Researcher: The target is a CheW-like domain-containing protein from Gammaproteobacteria, or one domain of it: MSSNASAAYIKLAEYNQRCREQAKDLPMQQDAVSYWSGVGFVLDGKKYVAPLDEVSEILSVPAYTRIPGARSWMKGVANVRGRLMTVMDLSGFLEKSSPVQEKRRRLLVLDQDDLYTGMAVDEVLGMQHFPIDEFVESLPVSDTSVTNFVRGAYRREGEYWSVFSLTRLAEDPRFMQVARTG

The starting design is a 66-residue minibinder: SDEEKEIEKKLAEQVEKAAEKGDKSLGIKANIAYVLFKGVMKNPSKELEEFYDMIADIIEERMKKQ

Where does it sit?

Modeller: Its second and third helices cover a largely hydrophobic site, including target Ile67, Leu84, Leu115 and Met176, alongside acidic Asp113, Asp114 and Glu171. All structures and outcomes here come from computation, with no laboratory measurement behind them. Each trial makes replacements in the best binder so far, the template, and is compared with it.

Researcher: Does binding survive Lys24Leu with Glu47Ser intact?

Modeller: No, it is predicted to weaken greatly. In the template, Lys24 on helix 2 rests against target Glu171, and Glu47 on helix 3 hydrogen-bonds to target Thr65. The variant cannot be placed reliably, and losing either contact might be responsible.

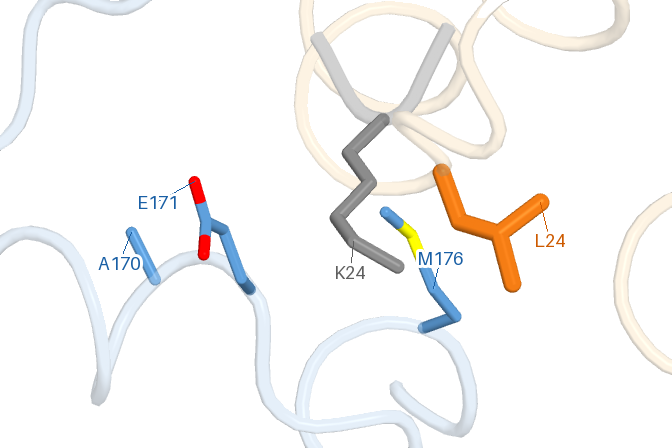
Lys24Leu near target Ala170, Glu171 and Met176, with the old side chain gray, the new one orange and target residues blue. These views use one predicted model apiece and draw its polar contacts as dashes; the description keeps to bonds found in a majority of the models.

Researcher: Would Tyr34Met hurt how this binder sticks?

Modeller: No real effect is predicted, and the template stays. Neither side chain at this helix 2 position keeps a lasting contact with the target.

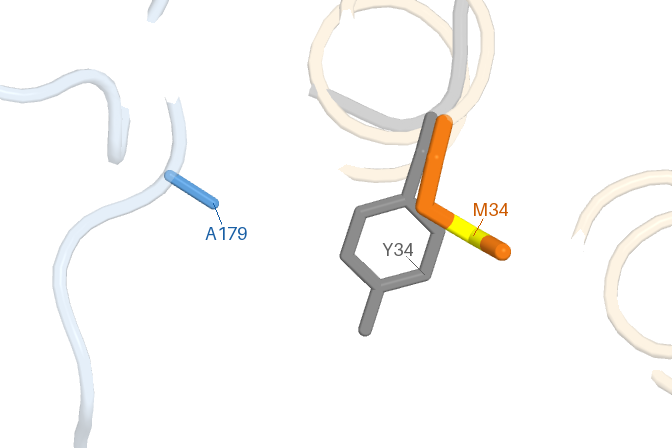
Tyr34Met with target Ala179.

Researcher: Could Lys29Tyr give the binder a tighter hold?

Modeller: Yes, a far tighter predicted hold, and this becomes the template. On helix 2, lysine lies against target Asp114 and hydrogen-bonds to its backbone. Tyrosine keeps a bond there, adds one to target Tyr116's backbone and settles against Leu115. A ring with a polar tip seems to suit this mix of hydrophobic surface and exposed backbone.

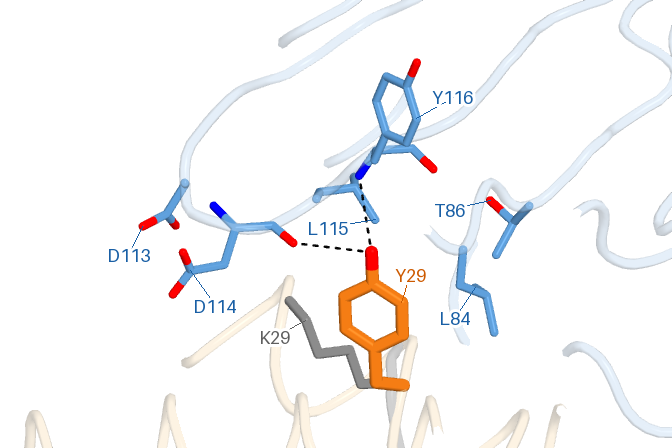
Lys29Tyr with target Asp114, Leu115 and Tyr116.

Researcher: Which direction does affinity move with Phe51Val?

Modeller: Downward, in the prediction. Phe51 on helix 3 spans target Thr65, Val77, Ala78, Asn79 and Leu84. Valine reaches only Thr65 and Val77, so it is probably too small for the patch.

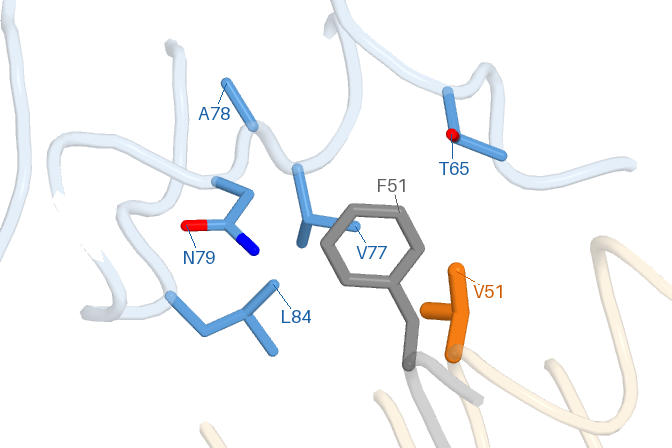
Phe51Val with target Thr65, Val77, Ala78, Asn79 and Leu84.

Researcher: Does binding survive Phe51Leu intact?

Modeller: No, modelled binding weakens. Though larger than valine, leucine also loses target Ala78, Asn79 and Leu84. Hydrophobicity alone apparently cannot substitute for the broad, flat ring.

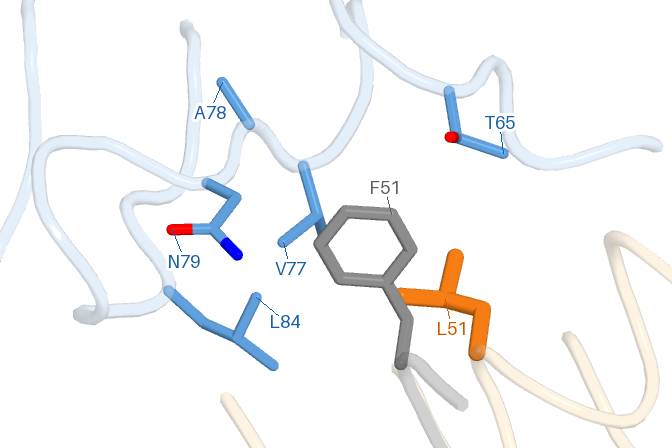
Phe51Leu with target Thr65, Val77, Ala78, Asn79 and Leu84.

Researcher: Would Lys24Glu with Lys65Arg hurt binding?

Modeller: Yes, it is predicted to hurt badly. Binder position 24 still touches target Glu171, and position 65, near the end of helix 3, keeps its salt bridge to target Asp114. Repulsion between the new glutamate and Glu171 is plausible, though neither replacement is tested alone.

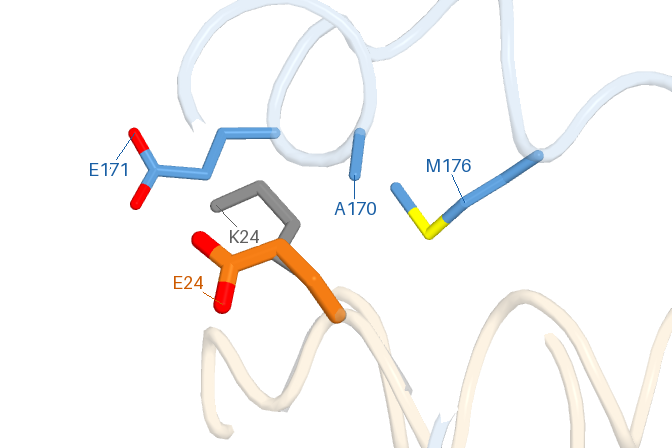
Lys24Glu with target Ala170, Glu171 and Met176.

Researcher: Could Lys24Leu with Asn31Lys tighten the hold?

Modeller: No, the predicted hold is far looser. These helix 2 replacements remove the positive charge beside target Glu171 and the asparagine that hydrogen-bonds to target Met176's backbone. No trustworthy arrangement emerges, so the new contacts are unknown.

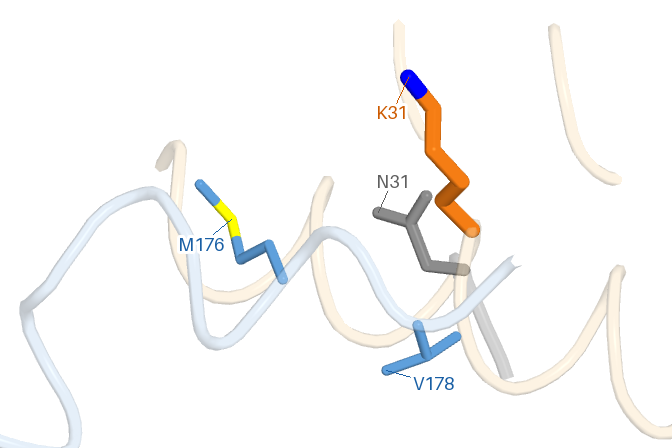
Asn31Lys, overlaid on the template's pose, with target Met176 and Val178.

Researcher: Which way does affinity go with Gly27Asp?

Modeller: Sharply downward, as computed. Gly27 on helix 2 only grazes target Met176, whereas aspartate presses against it. The added contact probably crowds the helix and puts a charge against a nonpolar side chain.

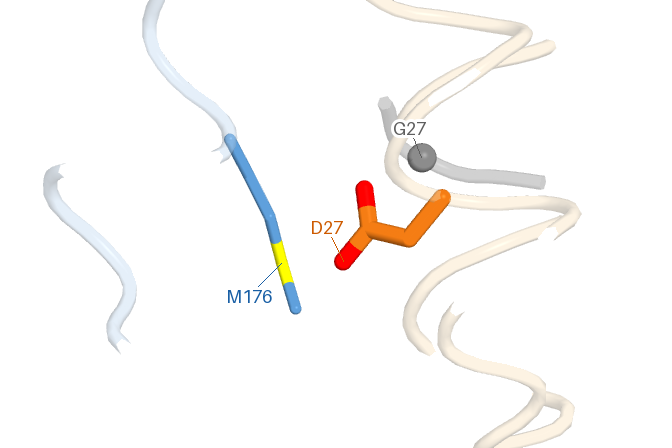
Gly27Asp with target Met176.

Researcher: Does binding survive Ser25Lys with Arg62Glu?

Modeller: No, it is predicted to weaken severely. In the template, Ser25 on helix 2 hydrogen-bonds to target Asp113, while Arg62 on helix 3 forms salt bridges with Asp113 and Asp114. Glutamate could repel those acids and lysine might not fit, but the variant has no dependable placement to show either.

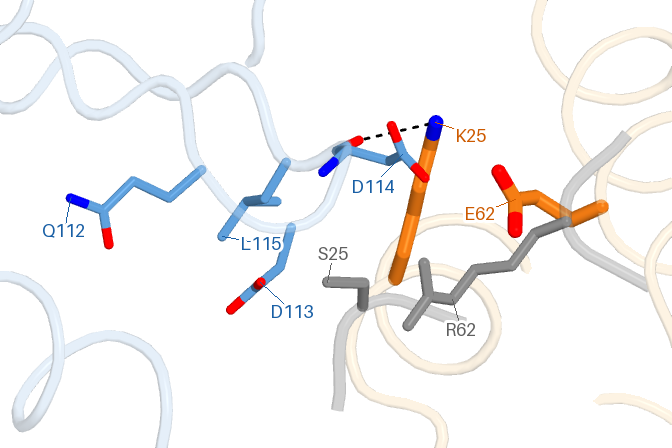
Ser25Lys and Arg62Glu with target Asp113, Asp114 and Leu115.

Researcher: Would Phe51Asn with Met54His hurt the binder's grip?

Modeller: Yes, a large loss is predicted. Binder Phe51 covers its patch around target Val77, and neighbouring Met54 lies against target Arg83 and Leu84. More polar side chains presumably sacrifice that hydrophobic cover, although how this variant sits is uncertain.

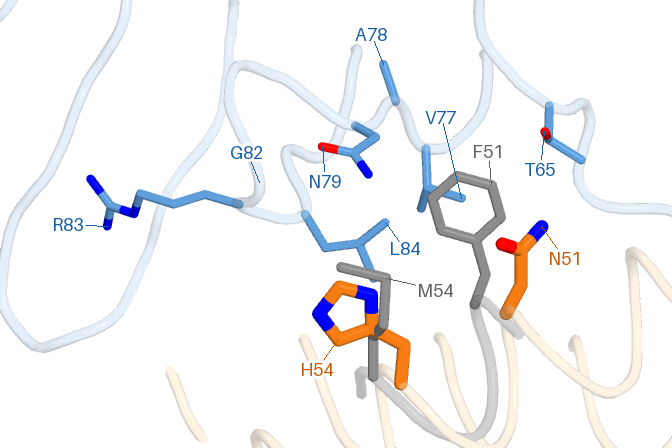
Phe51Asn and Met54His with target Thr65, Val77, Arg83 and Leu84.

Researcher: Could Asn31Ala with Ile55Ala give a tighter hold?

Modeller: Yes, the modelled hold is tighter, and both enter the template. Binder Ala31 still touches target Met176 but lacks asparagine's hydrogen bond, while Ala55 on helix 3 mostly withdraws from target Leu84. These contacts don't explain the gain. Alanine's preference for helices may contribute.

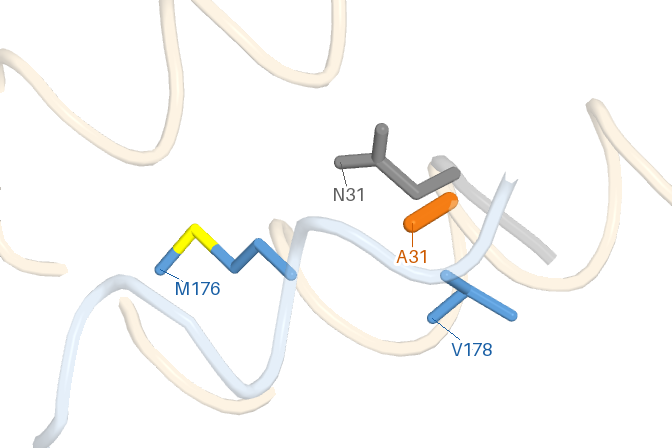
Asn31Ala with target Met176 and Val178.

Researcher: Where does affinity move with Gly39Lys?

Modeller: Far downward, by prediction. Gly39 on helix 2 scarcely meets target Pro68. Lysine leans on it, while binder Ala31 loses target Met176 and binder Met54 loses target Arg83. The extra bulk may shift how the binder sits.

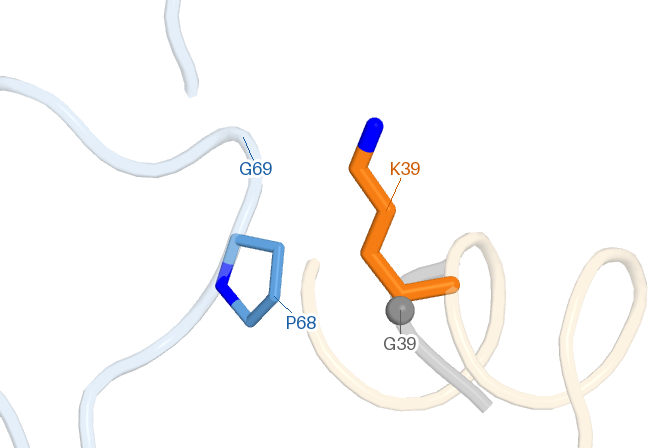
Gly39Lys with target Pro68 and Gly69.

Researcher: Does binding survive Glu47Ser on its own?

Modeller: No, predicted binding is much weaker, and no reliable complex emerges. Serine is probably too short to reproduce glutamate's hydrogen bond and packing with target Thr65. This replacement could account for the first trial's loss, though that does not clear Lys24Leu.

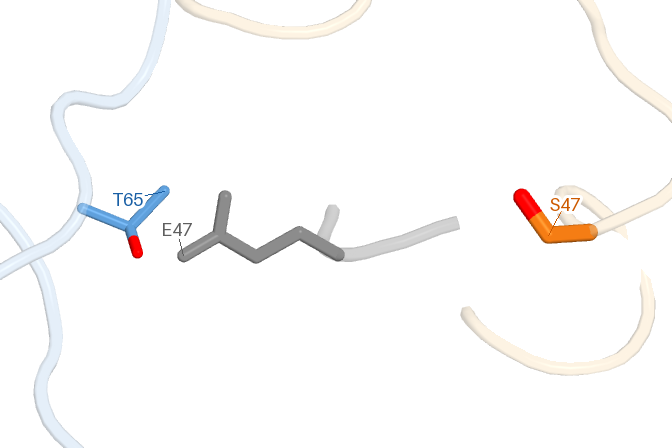
Glu47Ser, overlaid on the template's pose, with target Thr65.

Researcher: Would Gly27Ser with Tyr29Phe hurt binding?

Modeller: Yes, it is expected to hurt greatly. Serine pushes against target Met176, as aspartate does. Phenylalanine keeps target Leu115 and touches Asp114 but, lacking the hydroxyl, loses the bond to Tyr116's backbone. Crowding, the missing bond or both could be responsible.

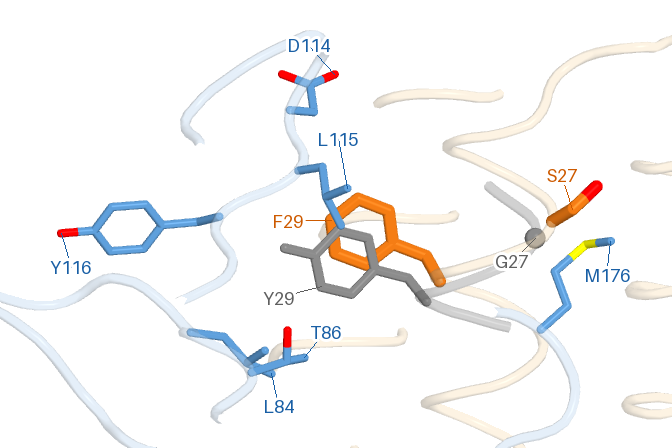
Gly27Ser and Tyr29Phe with target Asp114, Leu115, Tyr116 and Met176.

Researcher: Could Ser25Phe tighten the hold?

Modeller: No, the computed hold is looser. Serine hydrogen-bonds to target Asp113's backbone and touches Asp114. Phenylalanine trades these for packing against Asp113 and Leu115, and its ring is probably too bulky beside this acidic loop.

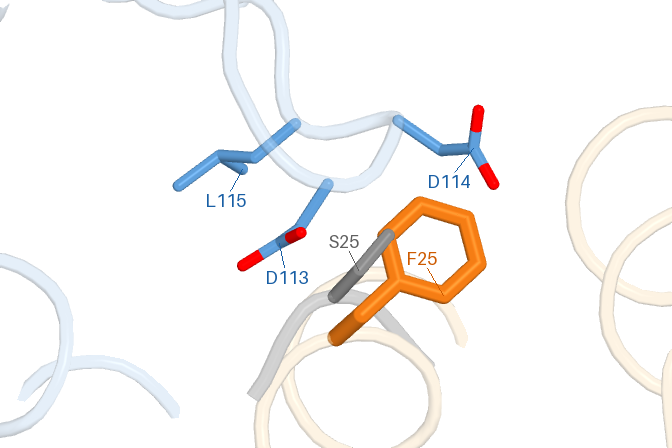
Ser25Phe with target Asp113, Asp114 and Leu115.

Researcher: Which direction does affinity take with Ile28Leu and Val35Leu?

Modeller: Upward, in the prediction, and both helix 2 replacements join the template. Binder Leu28 retains target Leu115 and Phe175. Binder Leu35 keeps target Ile67, Val178 and Ala179 and adds Gly69 and Ala70. Its longer reach may fill the space between these loops better, but neither replacement can be credited alone.

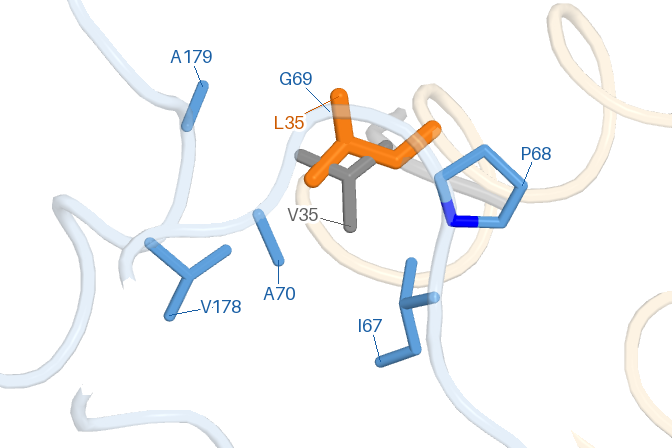
Val35Leu with target Ile67, Gly69, Ala70, Val178 and Ala179.

Researcher: Does binding survive Ser25Ala intact?

Modeller: Yes, predicted binding is about the same, and the template keeps serine. Alanine still touches target Asp114 and Leu115 but loses serine's hydrogen bond, which in this template goes to Asp114's backbone. Binder Tyr29 gains a bond to that backbone, perhaps compensating. Small size seems to matter more here than the hydroxyl.

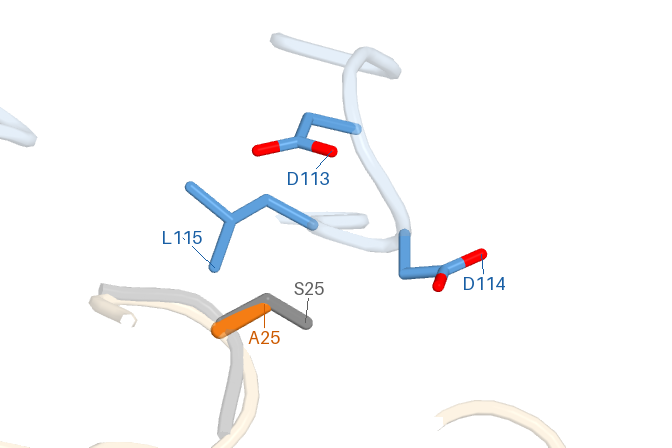
Ser25Ala with target Asp113, Asp114 and Leu115.

Researcher: Which design is best overall?

Modeller: The one carrying Ile28Leu, Lys29Tyr, Asn31Ala, Val35Leu and Ile55Ala. Its interface is confidently modelled, and it is predicted to bind far better than the start. Its sequence is: SDEEKEIEKKLAEQVEKAAEKGDKSLGLYAAIAYLLFKGVMKNPSKELEEFYDMAADIIEERMKKQ

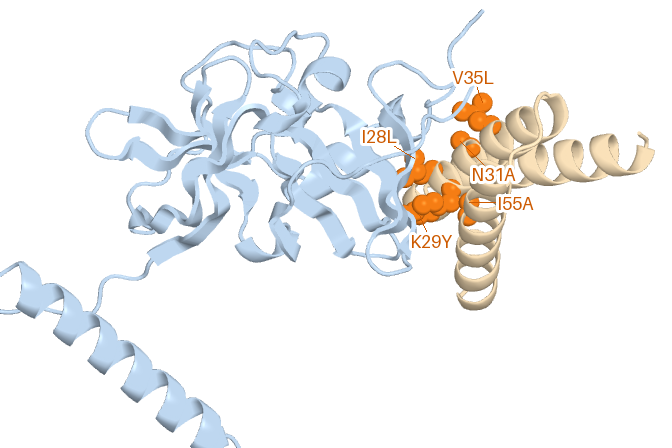
The final complex, with the target pale blue, the binder pale orange and side chains that differ from the start as orange spheres.

Researcher: What does this target want from a binder?

Modeller: The predictions favor tyrosine at binder position 29, against target Leu115 and the Tyr116 backbone, phenylalanine at 51 across the target's strands, and glutamate at 47 reaching target Thr65. Binder Leu28, Ile32, Leu35, Leu36 and Met54 supply further hydrophobic cover. The best design also keeps Lys24, Arg62 and Lys65 facing the target's acids, though these are changed only in paired replacements.

Small residues are favored elsewhere on the binder: glycine at 27 and 39, serine or alanine at 25, and alanines together at 31 and 55. The predictions argue against adding bulk at 25, 27 or 39, shrinking 47 or 51, and placing negative charge opposite the target's acidic residues.